A glutamine sits in the middle of this site, on a strand that also carries an aspartate, a leucine and an arginine. It belongs to our target, a bacterial DUF4399 domain-containing protein, and the binder is a 118-residue nanobody. Every structure and outcome here is computed, with no experiment behind it.

Target: MIIADPPLAGPLAEGRVFIQCHTEHLRLVPVFGEAALNVSPRIGHVHVTVDNAPWHFVDASGETIVAVGLPPGEHQIPVELADPTHRVVDQTLVRLRVPERPTITNAG

Starting binder: QVQLVEYGGGSVQAGGYLRLSCVASGSTSSIERMGWYRQAPGKERELVASIYDVGYIYYADSVKGRFTISRDNAKNTVYLQMNSLKPEDTAVYYCAARLRNSYYYLYWGQGTQVTVSS

This is the structural model for those sequences.
């Protein structure tokens, strides 16, 4: 099972996306392949997709997911919990808005 | 607080089609996601397809191009159109729902058997 917290508000206001995920029933370990299905307790990793990109990032660290450089506007970040053969066993969706004003050019 | 009932399972020859439906009742306005999982004998349950209240749709790689998930919000019903069925699709198919405020918890249907013979 996987869930994600809402993105951290402080970094998001600056155009940086920090997503904390929590998993149950699979330990996040960077070990892949069919033989790894036999490891107990069960292991896996996370797939992270930005919007509708045709590829994903792999995260097996269990640390905060970080994305920078996203354009202003609405984004959807599907986060998938996968076994070592990349078969998805659970999924969650993070929705967020990157502010439209560049924080770097703020005269305030 | 949500009950799910699956319909439409059965036996079909390879290359055939089936349409599953899942009717939700109870606190249905809180449903964030509905989807289909399947479990073949001796294998772990896997996510086949899901649809979010915001319209995001997921398909497992093994079913992309063959299966289509859709939702009728007025009827609180989710459909899985299964085309070009293969023997490897043989499994018990479960409807599942996640509520916005339920953390990890999924509500599950009782399951419906799909059998695809060669």
């Amino acid at each position: 099972m996987i869930i994600a917290d809402p993105p951290l508000a402080g970094p998001l206001a600056e155009g940086r996306v920090f997503i904390q995920c929590h998993t149950e029933h699979l330990r996040l370990v960077p070990v892949f392949g069919e033989a790894a299905l036999n490891v107990s307790p069960r292991i896996g990793h996370v797939h992270v997709t930005v919007d509708n990109a045709p590829w994903h990032f792999v995260d097996a660290s269990g640390e905060t997911i970080v994305a920078v450089g996203l354009p202003p506007g609405e984004h959807q970040i599907p986060v998938e919990l996968a076994d070592p053969t990349h078969r998805v066993v659970d999924q969650t969706l993070v929705r967020l808005r990157v502010p439209e004003r560049p924080t770097i050019t703020n005269a305030g | 607080q949500v009950q799910l009932v699956e319909y439409g399972g059965g036996s079909v020859q390879a290359g055939g089609y089936l349409r599953l439906s899942c009717v939700a009742s109870g606190s249905t306005s809180s449903i964030e996601r509905m989807g289909w999982y399947r479990q073949a004998p001796g294998k772990e349950r896997e996510l086949v397809a899901s649809i979010y209240d915001v319209g995001y749709i997921y398909y497992a790689d093994s079913v992309k191009g063959r299966f289509t998930i859709s939702r009728d919000n007025a009827k609180n019903t989710v459909y899985l159109q299964m085309n070009s069925l293969k023997p490897e699709d043989t499994a018990v198919y479960y409807c599942a729902a996640r509520l916005r405020n339920s953390y990890y918890y999924l509500y599950w249907g009782q399951g419906t058997q799909v059998t695809v013979s060669s």

Numbering runs sequentially along each chain, without an antibody scheme. At the start, the binder's CDR2 meets that glutamine, target Q91, and the surface around it. Binder R33 and R98 form salt bridges with target D90, while CDR3 reaches the target's N-terminus. Each step mutates the best design so far.

## Step 1: Y56→H

Does binding go down after Y56→H?

Prediction: Yes, it goes down. In CDR2, Y56 rests against target P78 and L93, whereas the histidine variant has no reliable pose. A smaller, more polar ring probably suits this nonpolar patch less well. Tyrosine stays.

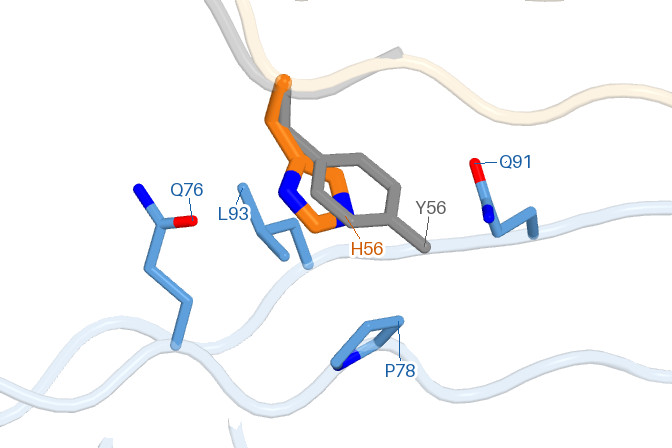
Y56→H overlaid on the earlier pose, with the old side chain gray, the new one orange, and target Q76, P78, Q91 and L93 blue. Each close-up shows one of several predicted models, with close polar atoms joined by dashes; the discussion ignores those that don't recur across predictions.

## Step 2: N101→S

With N101→S, does the binder become less sticky?

Prediction: No, it becomes stickier. Neither residue keeps a target contact at this CDR3 position, so the effect seems indirect. Binder E32 gains a salt bridge with target R95, and the backbone hydrogen bond from binder L47 shifts from target V88 to V89. We carry S101 forward.

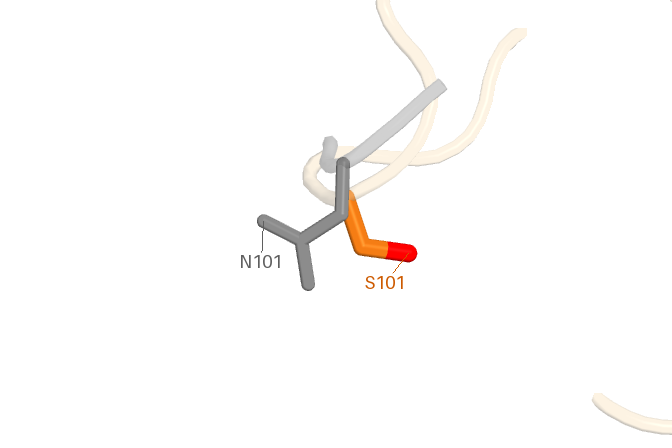
N101→S, with the old binder overlaid on the new pose and no target residue near enough to draw.

## Step 3: R100→F

Suppose we introduce R100→F. What happens to binding?

Prediction: It probably weakens a great deal. In CDR3, R100 has no lasting target contact, and phenylalanine only grazes target R95. Binder L47's backbone bond returns to target V88, hinting that the whole binder shifts. We keep arginine.

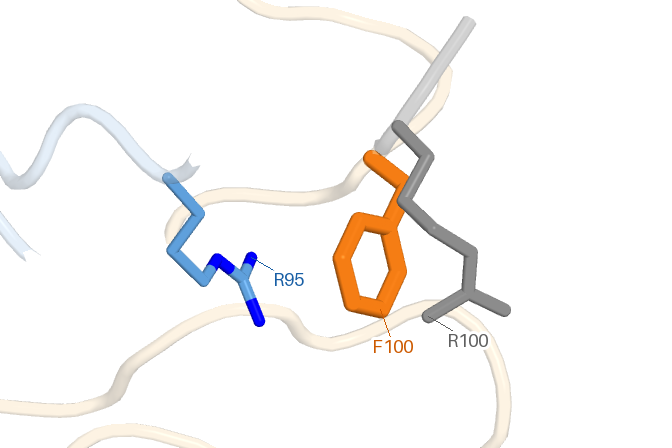
R100→F beside target R95.

## Step 4: Y103→L

Does Y103→L make the binder bind better?

Prediction: No, it binds worse. In CDR3, Y103 lies across target I3, D5 and P6, while leucine just brushes I3. The broad ring seems to cover this stretch better, and it stays.

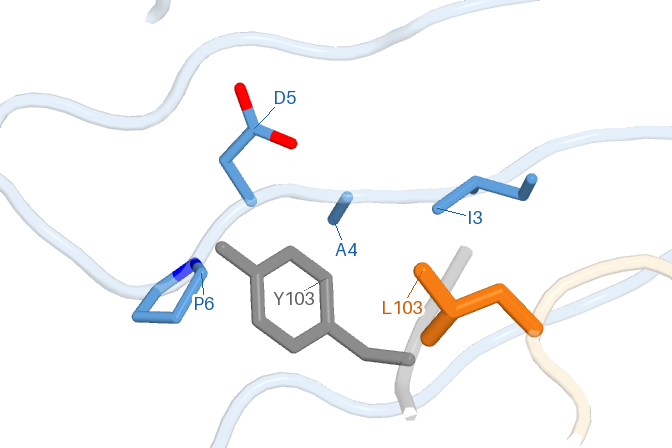
Y103→L with target I3, A4, D5 and P6.

## Step 5: R98→T/Y103→S

After R98→T/Y103→S, does binding fall?

Prediction: Yes, it falls. R98, in CDR3, now hydrogen-bonds to target T92, but threonine holds no steady contact. Serine at 103 only skims target I3, A4 and P6. Either shortened side chain could be responsible, and neither is kept.

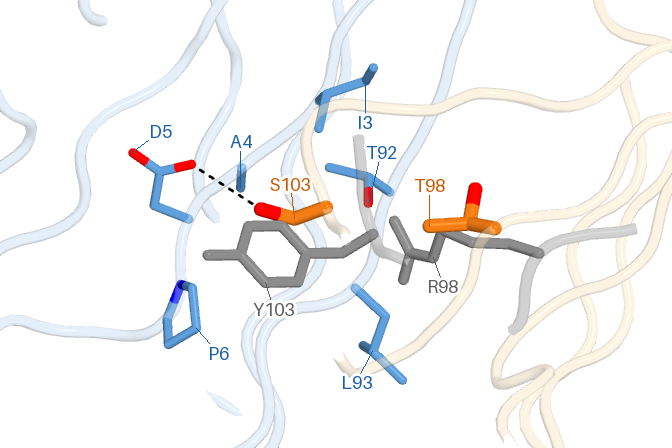
R98→T/Y103→S with target I3 to P6, T92 and L93.

## Step 6: Y56→K/R98→Y

Is the Y56→K/R98→Y variant less sticky?

Prediction: Yes, far less, and we drop it. The pair replaces both the ring on target P78 and L93 and the arginine bonded to target T92. No dependable pose emerges, so we cannot see what the new side chains do.

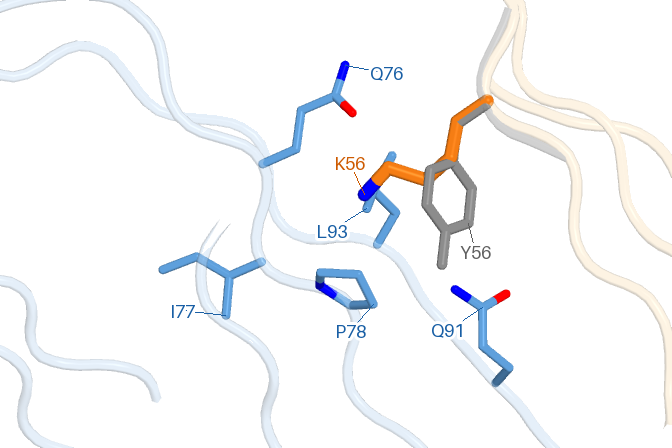
Y56→K overlaid on the earlier pose, near target P78 and L93.

## Step 7: Y56→W

Suppose we make Y56→W. How does binding respond?

Prediction: It likely weakens sharply. Tyrosine's fit against target P78 and L93 gives way to an uncertain pose. Being aromatic is apparently not enough, and tryptophan may be too bulky here. Y56 remains.

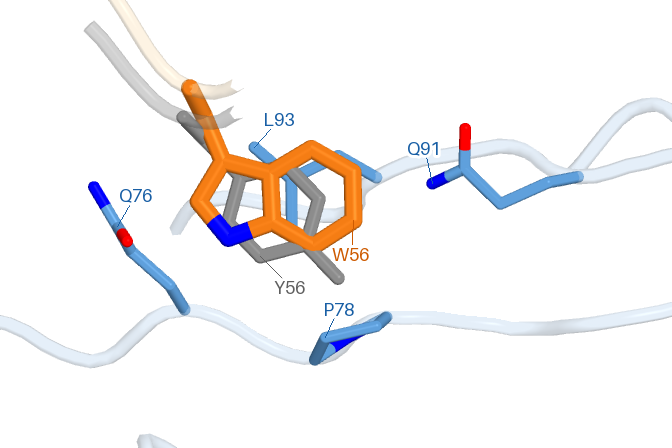
Y56→W with target Q76, P78, Q91 and L93.

## Step 8: Y58→T/Y103→M

Does Y58→T/Y103→M improve binding?

Prediction: No, it is far worse. Y58, in CDR2, leans on target V88 and Q91, while Y103 covers the target's N-terminal stretch. Without both rings the binder cannot be placed reliably, perhaps because two patches lose packing at once. Both tyrosines stay.

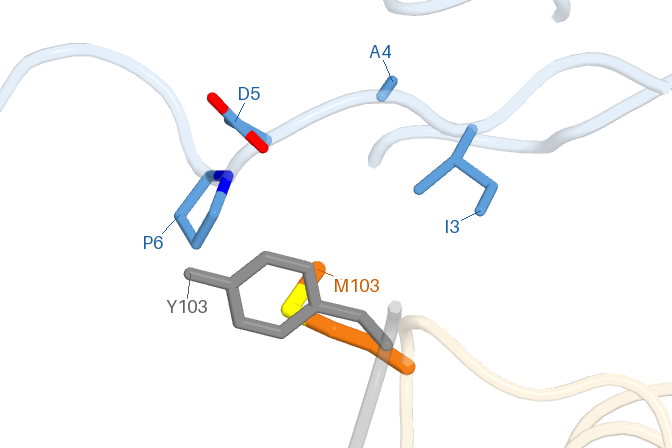
Y103→M with target I3, A4, D5 and P6.

## Step 9: V54→A/Y56→A

Does binding drop after V54→A/Y56→A?

Prediction: Yes, steeply. V54 touches target R95, next to Y56 on target P78 and L93. Two methyl groups probably cannot fill that space between CDR2 and the target, and the pose becomes uncertain. We discard the pair.

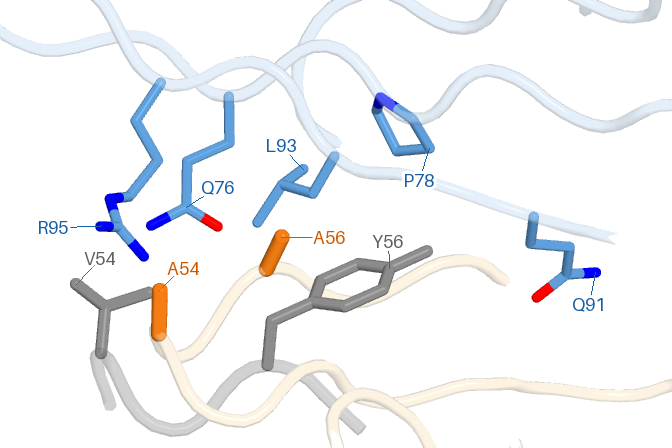
V54→A/Y56→A near target P78, L93 and R95.

## Step 10: R98→G

With R98→G, does the binder lose its stickiness?

Prediction: It does become much less sticky. Glycine removes the side chain bonded to target T92, and no trustworthy pose remains. It may also loosen the base of CDR3. Arginine stays.

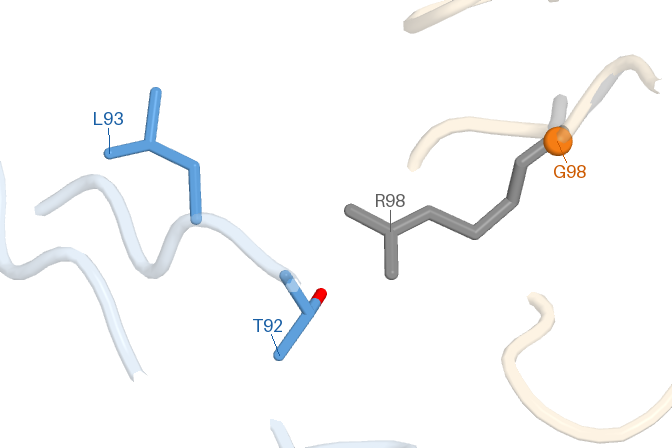
R98→G overlaid on the earlier pose, beside target T92 and L93.

## Step 11: R98→Q/R100→W

Suppose R98→Q/R100→W goes in. What happens?

Prediction: Binding probably weakens greatly. CDR3 gives up two positive charges, one from the residue bonded to target T92 and one with no steady partner. The pose is unresolved and we cannot separate the effects. Neither mutation is kept.

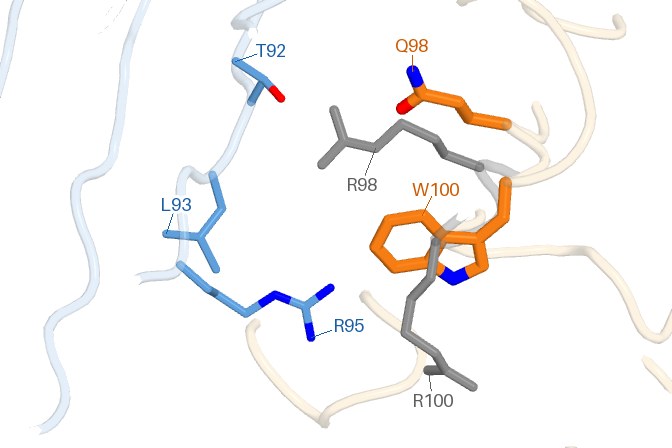
R98→Q/R100→W with target T92, L93 and R95.

## Step 12: Y58→L/Y103→V

Does Y58→L/Y103→V give a better binder?

Prediction: No, a far worse one, which we set aside. Branched side chains replace the rings on target V88 and Q91 and on target I3, D5 and P6, leaving no convincing pose. Hydrophobicity alone seems insufficient for at least one position.

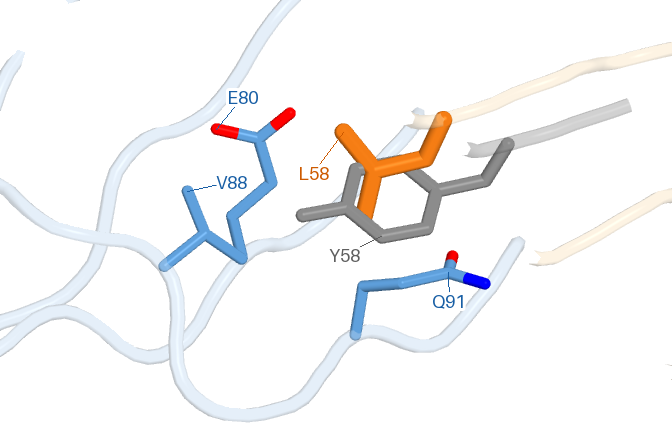
Y58→L with target E80, V88 and Q91.

## Step 13: Y56→K/Y104→H

After Y56→K/Y104→H, does binding decline?

Prediction: Yes, severely. The ring on target P78 and L93 goes, as does the CDR3 tyrosine hydrogen-bonded to target D5, and the binder finds no clear placement. A charge on that nonpolar patch is a plausible cause, though not isolated here. We keep neither mutation.

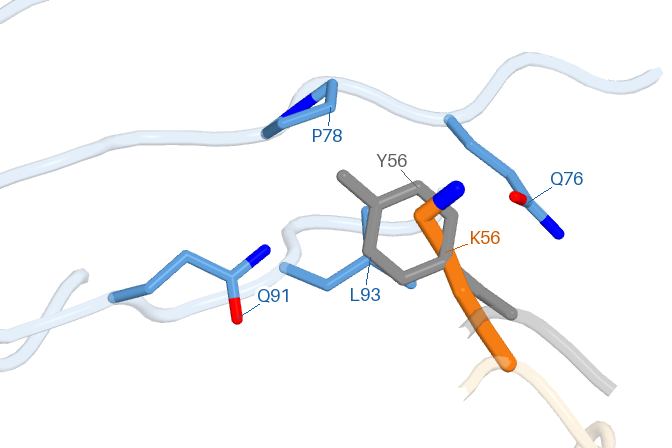
Y56→K with target Q76, P78, Q91 and L93.

## Step 14: D53→Q/R100→E

Does D53→Q/R100→E make the binder less sticky?

Prediction: Yes, less sticky. In CDR2, D53 forms a salt bridge with target R95 that neutral glutamine cannot, and binder E32 loses its bridge too. Position 100 has no steady contact either way. The lost charge pairs may explain the decline, and we drop both mutations.

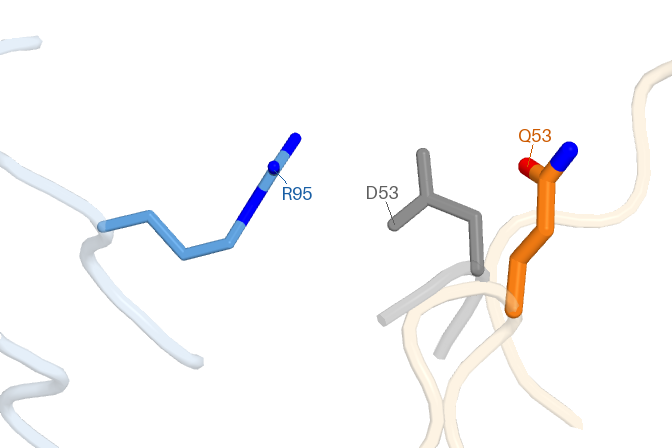
D53→Q beside target R95.

## Step 15: V54→I/S102→E

Suppose we introduce V54→I/S102→E. What does binding do?

Prediction: It likely improves. Isoleucine rests on target R95 as valine does, and position 102 in CDR3 has no lasting contact before or after. The extra carbon may fit more snugly, but the contacts do not explain the gain. We carry both forward.

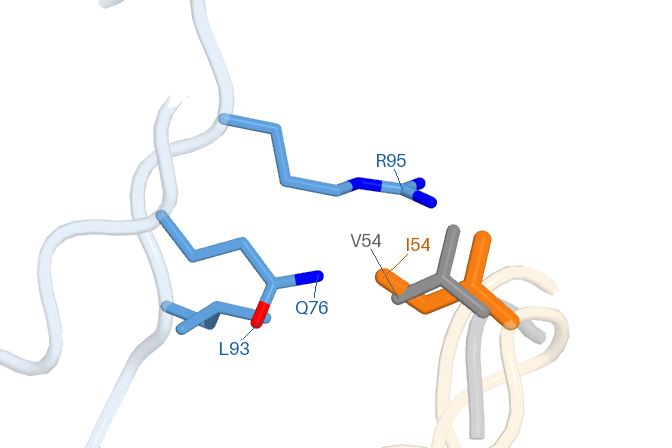
V54→I with target Q76, L93 and R95.

## Step 16: Y58→W/L106→V

Does Y58→W/L106→V strengthen binding?

Prediction: Yes, binding goes up. Tryptophan keeps tyrosine's contact with target Q91, reaches target V88 and hydrogen-bonds to target E80, presumably through its ring NH. In CDR3, valine touches target M1 as leucine does. Binder S50 also gains a hydrogen bond to target Q91. The contacts suggest a role for W58, but the mutations come together, and both are kept.

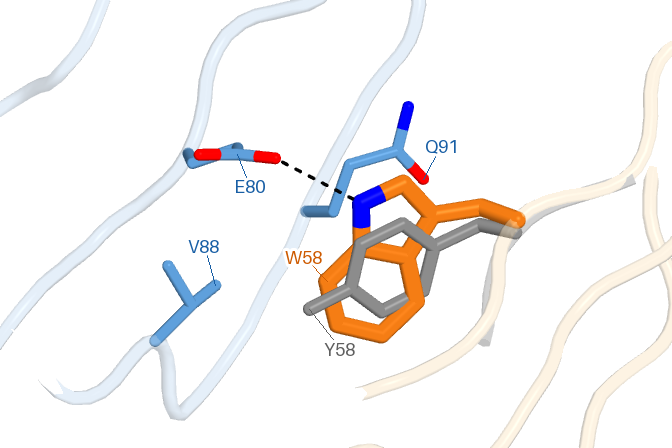
Y58→W with target E80, V88 and Q91.

## Step 17: Y56→M

Does binding go down after Y56→M?

Prediction: Yes, a long way. Methionine still meets target L93 but misses target P78, and binder Y103 loses a hydrogen bond to target D5. A flexible chain seems unable to span the patch as tyrosine does, so Y56 stays.

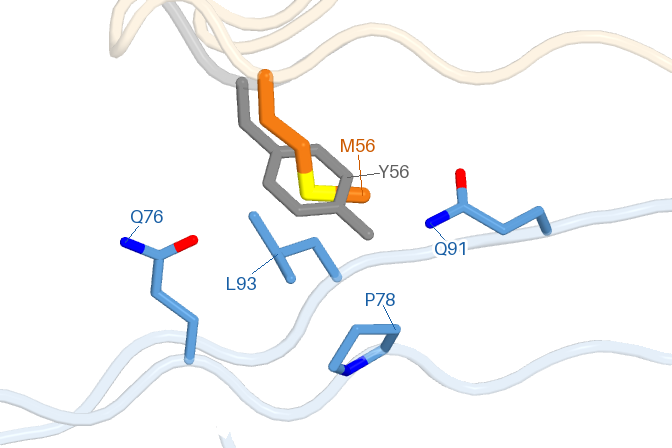
Y56→M with target Q76, P78, Q91 and L93.

## Step 18: Y56→F/W58→M

With Y56→F/W58→M, is the binder less sticky?

Prediction: Yes, far less. The ring on target P78 and L93 loses its hydroxyl, and position 58 loses the group bonded to target E80. With no reliable pose, we cannot say which matters more. We discard both.

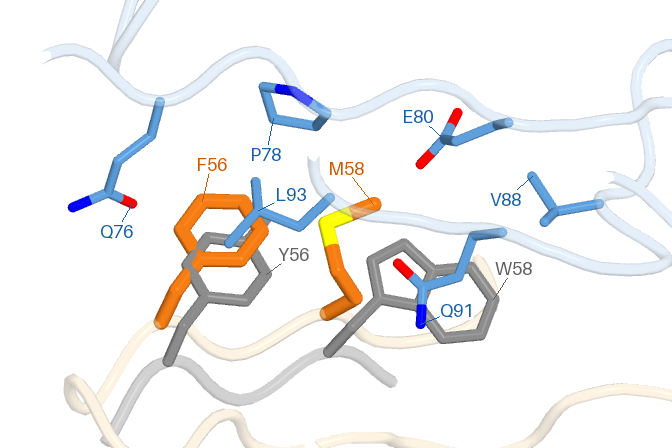
Y56→F/W58→M near target P78, E80, V88, Q91 and L93.

## Step 19: I54→Q/W58→Y

Suppose we make I54→Q/W58→Y. What happens to binding?

Prediction: It probably weakens. Glutamine still lies against target R95, and tyrosine against target V88 and Q91. However, the hydrogen bond to target E80 disappears, along with binder S50's bond to target Q91, which may account for the loss. Neither mutation is kept.

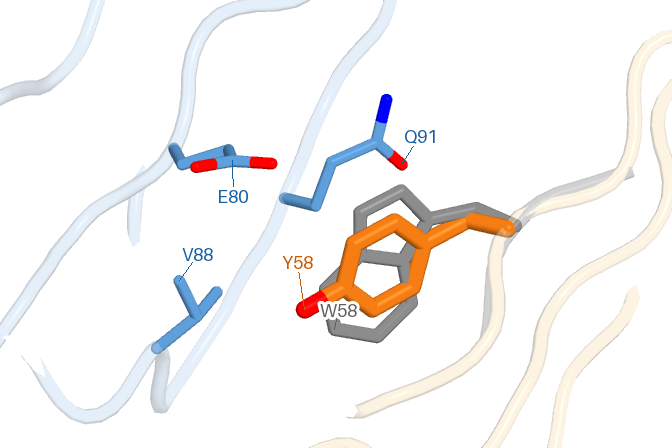
W58→Y with target E80, V88 and Q91.

## What this target wants

The best design overall comes from step 16 and carries V54→I/Y58→W/N101→S/S102→E/L106→V. It is predicted to bind far better than the start, with a confidently modelled interface.

Final binder: QVQLVEYGGGSVQAGGYLRLSCVASGSTSSIERMGWYRQAPGKERELVASIYDIGYIWYADSVKGRFTISRDNAKNTVYLQMNSLKPEDTAVYYCAARLRSEYYYVYWGQGTQVTVSS

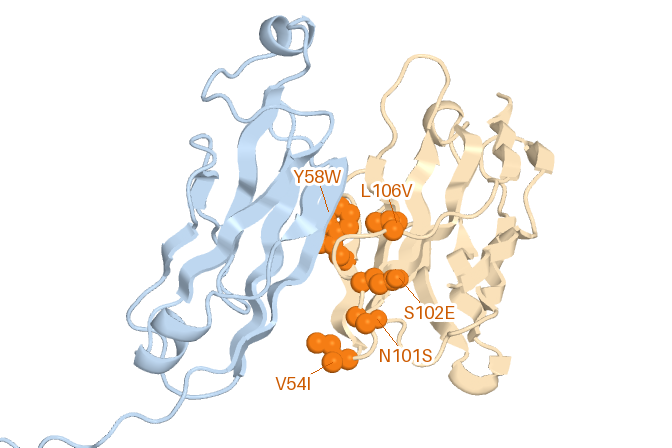
The final complex, with the target pale blue, the binder pale orange and the side chains that differ from the start as orange spheres.

The predictions favor a binder that follows the target strand from V89 to R95. Binder R33, Y37, L47, S50 and Y52 supply polar bonds along it, though no step tests them. Target R95 is met by acids at binder 32 and 53, with a branched nonpolar residue at 54.

They also favor three binder rings: tyrosine at 56 across target P78 and L93, tryptophan at 58 bonding to target E80, and tyrosine at 103 over the target's N-terminal stretch. In CDR3, they prefer arginine at 98 to reach target T92, plus R100 and S101, although those two make no steady contact.

On the same computed evidence, avoid swapping Y56 for a smaller, larger or more flexible side chain, trading the rings at 58 and 103 for nonaromatic residues, removing the CDR3 arginines, or breaking the charge pairs around target R95.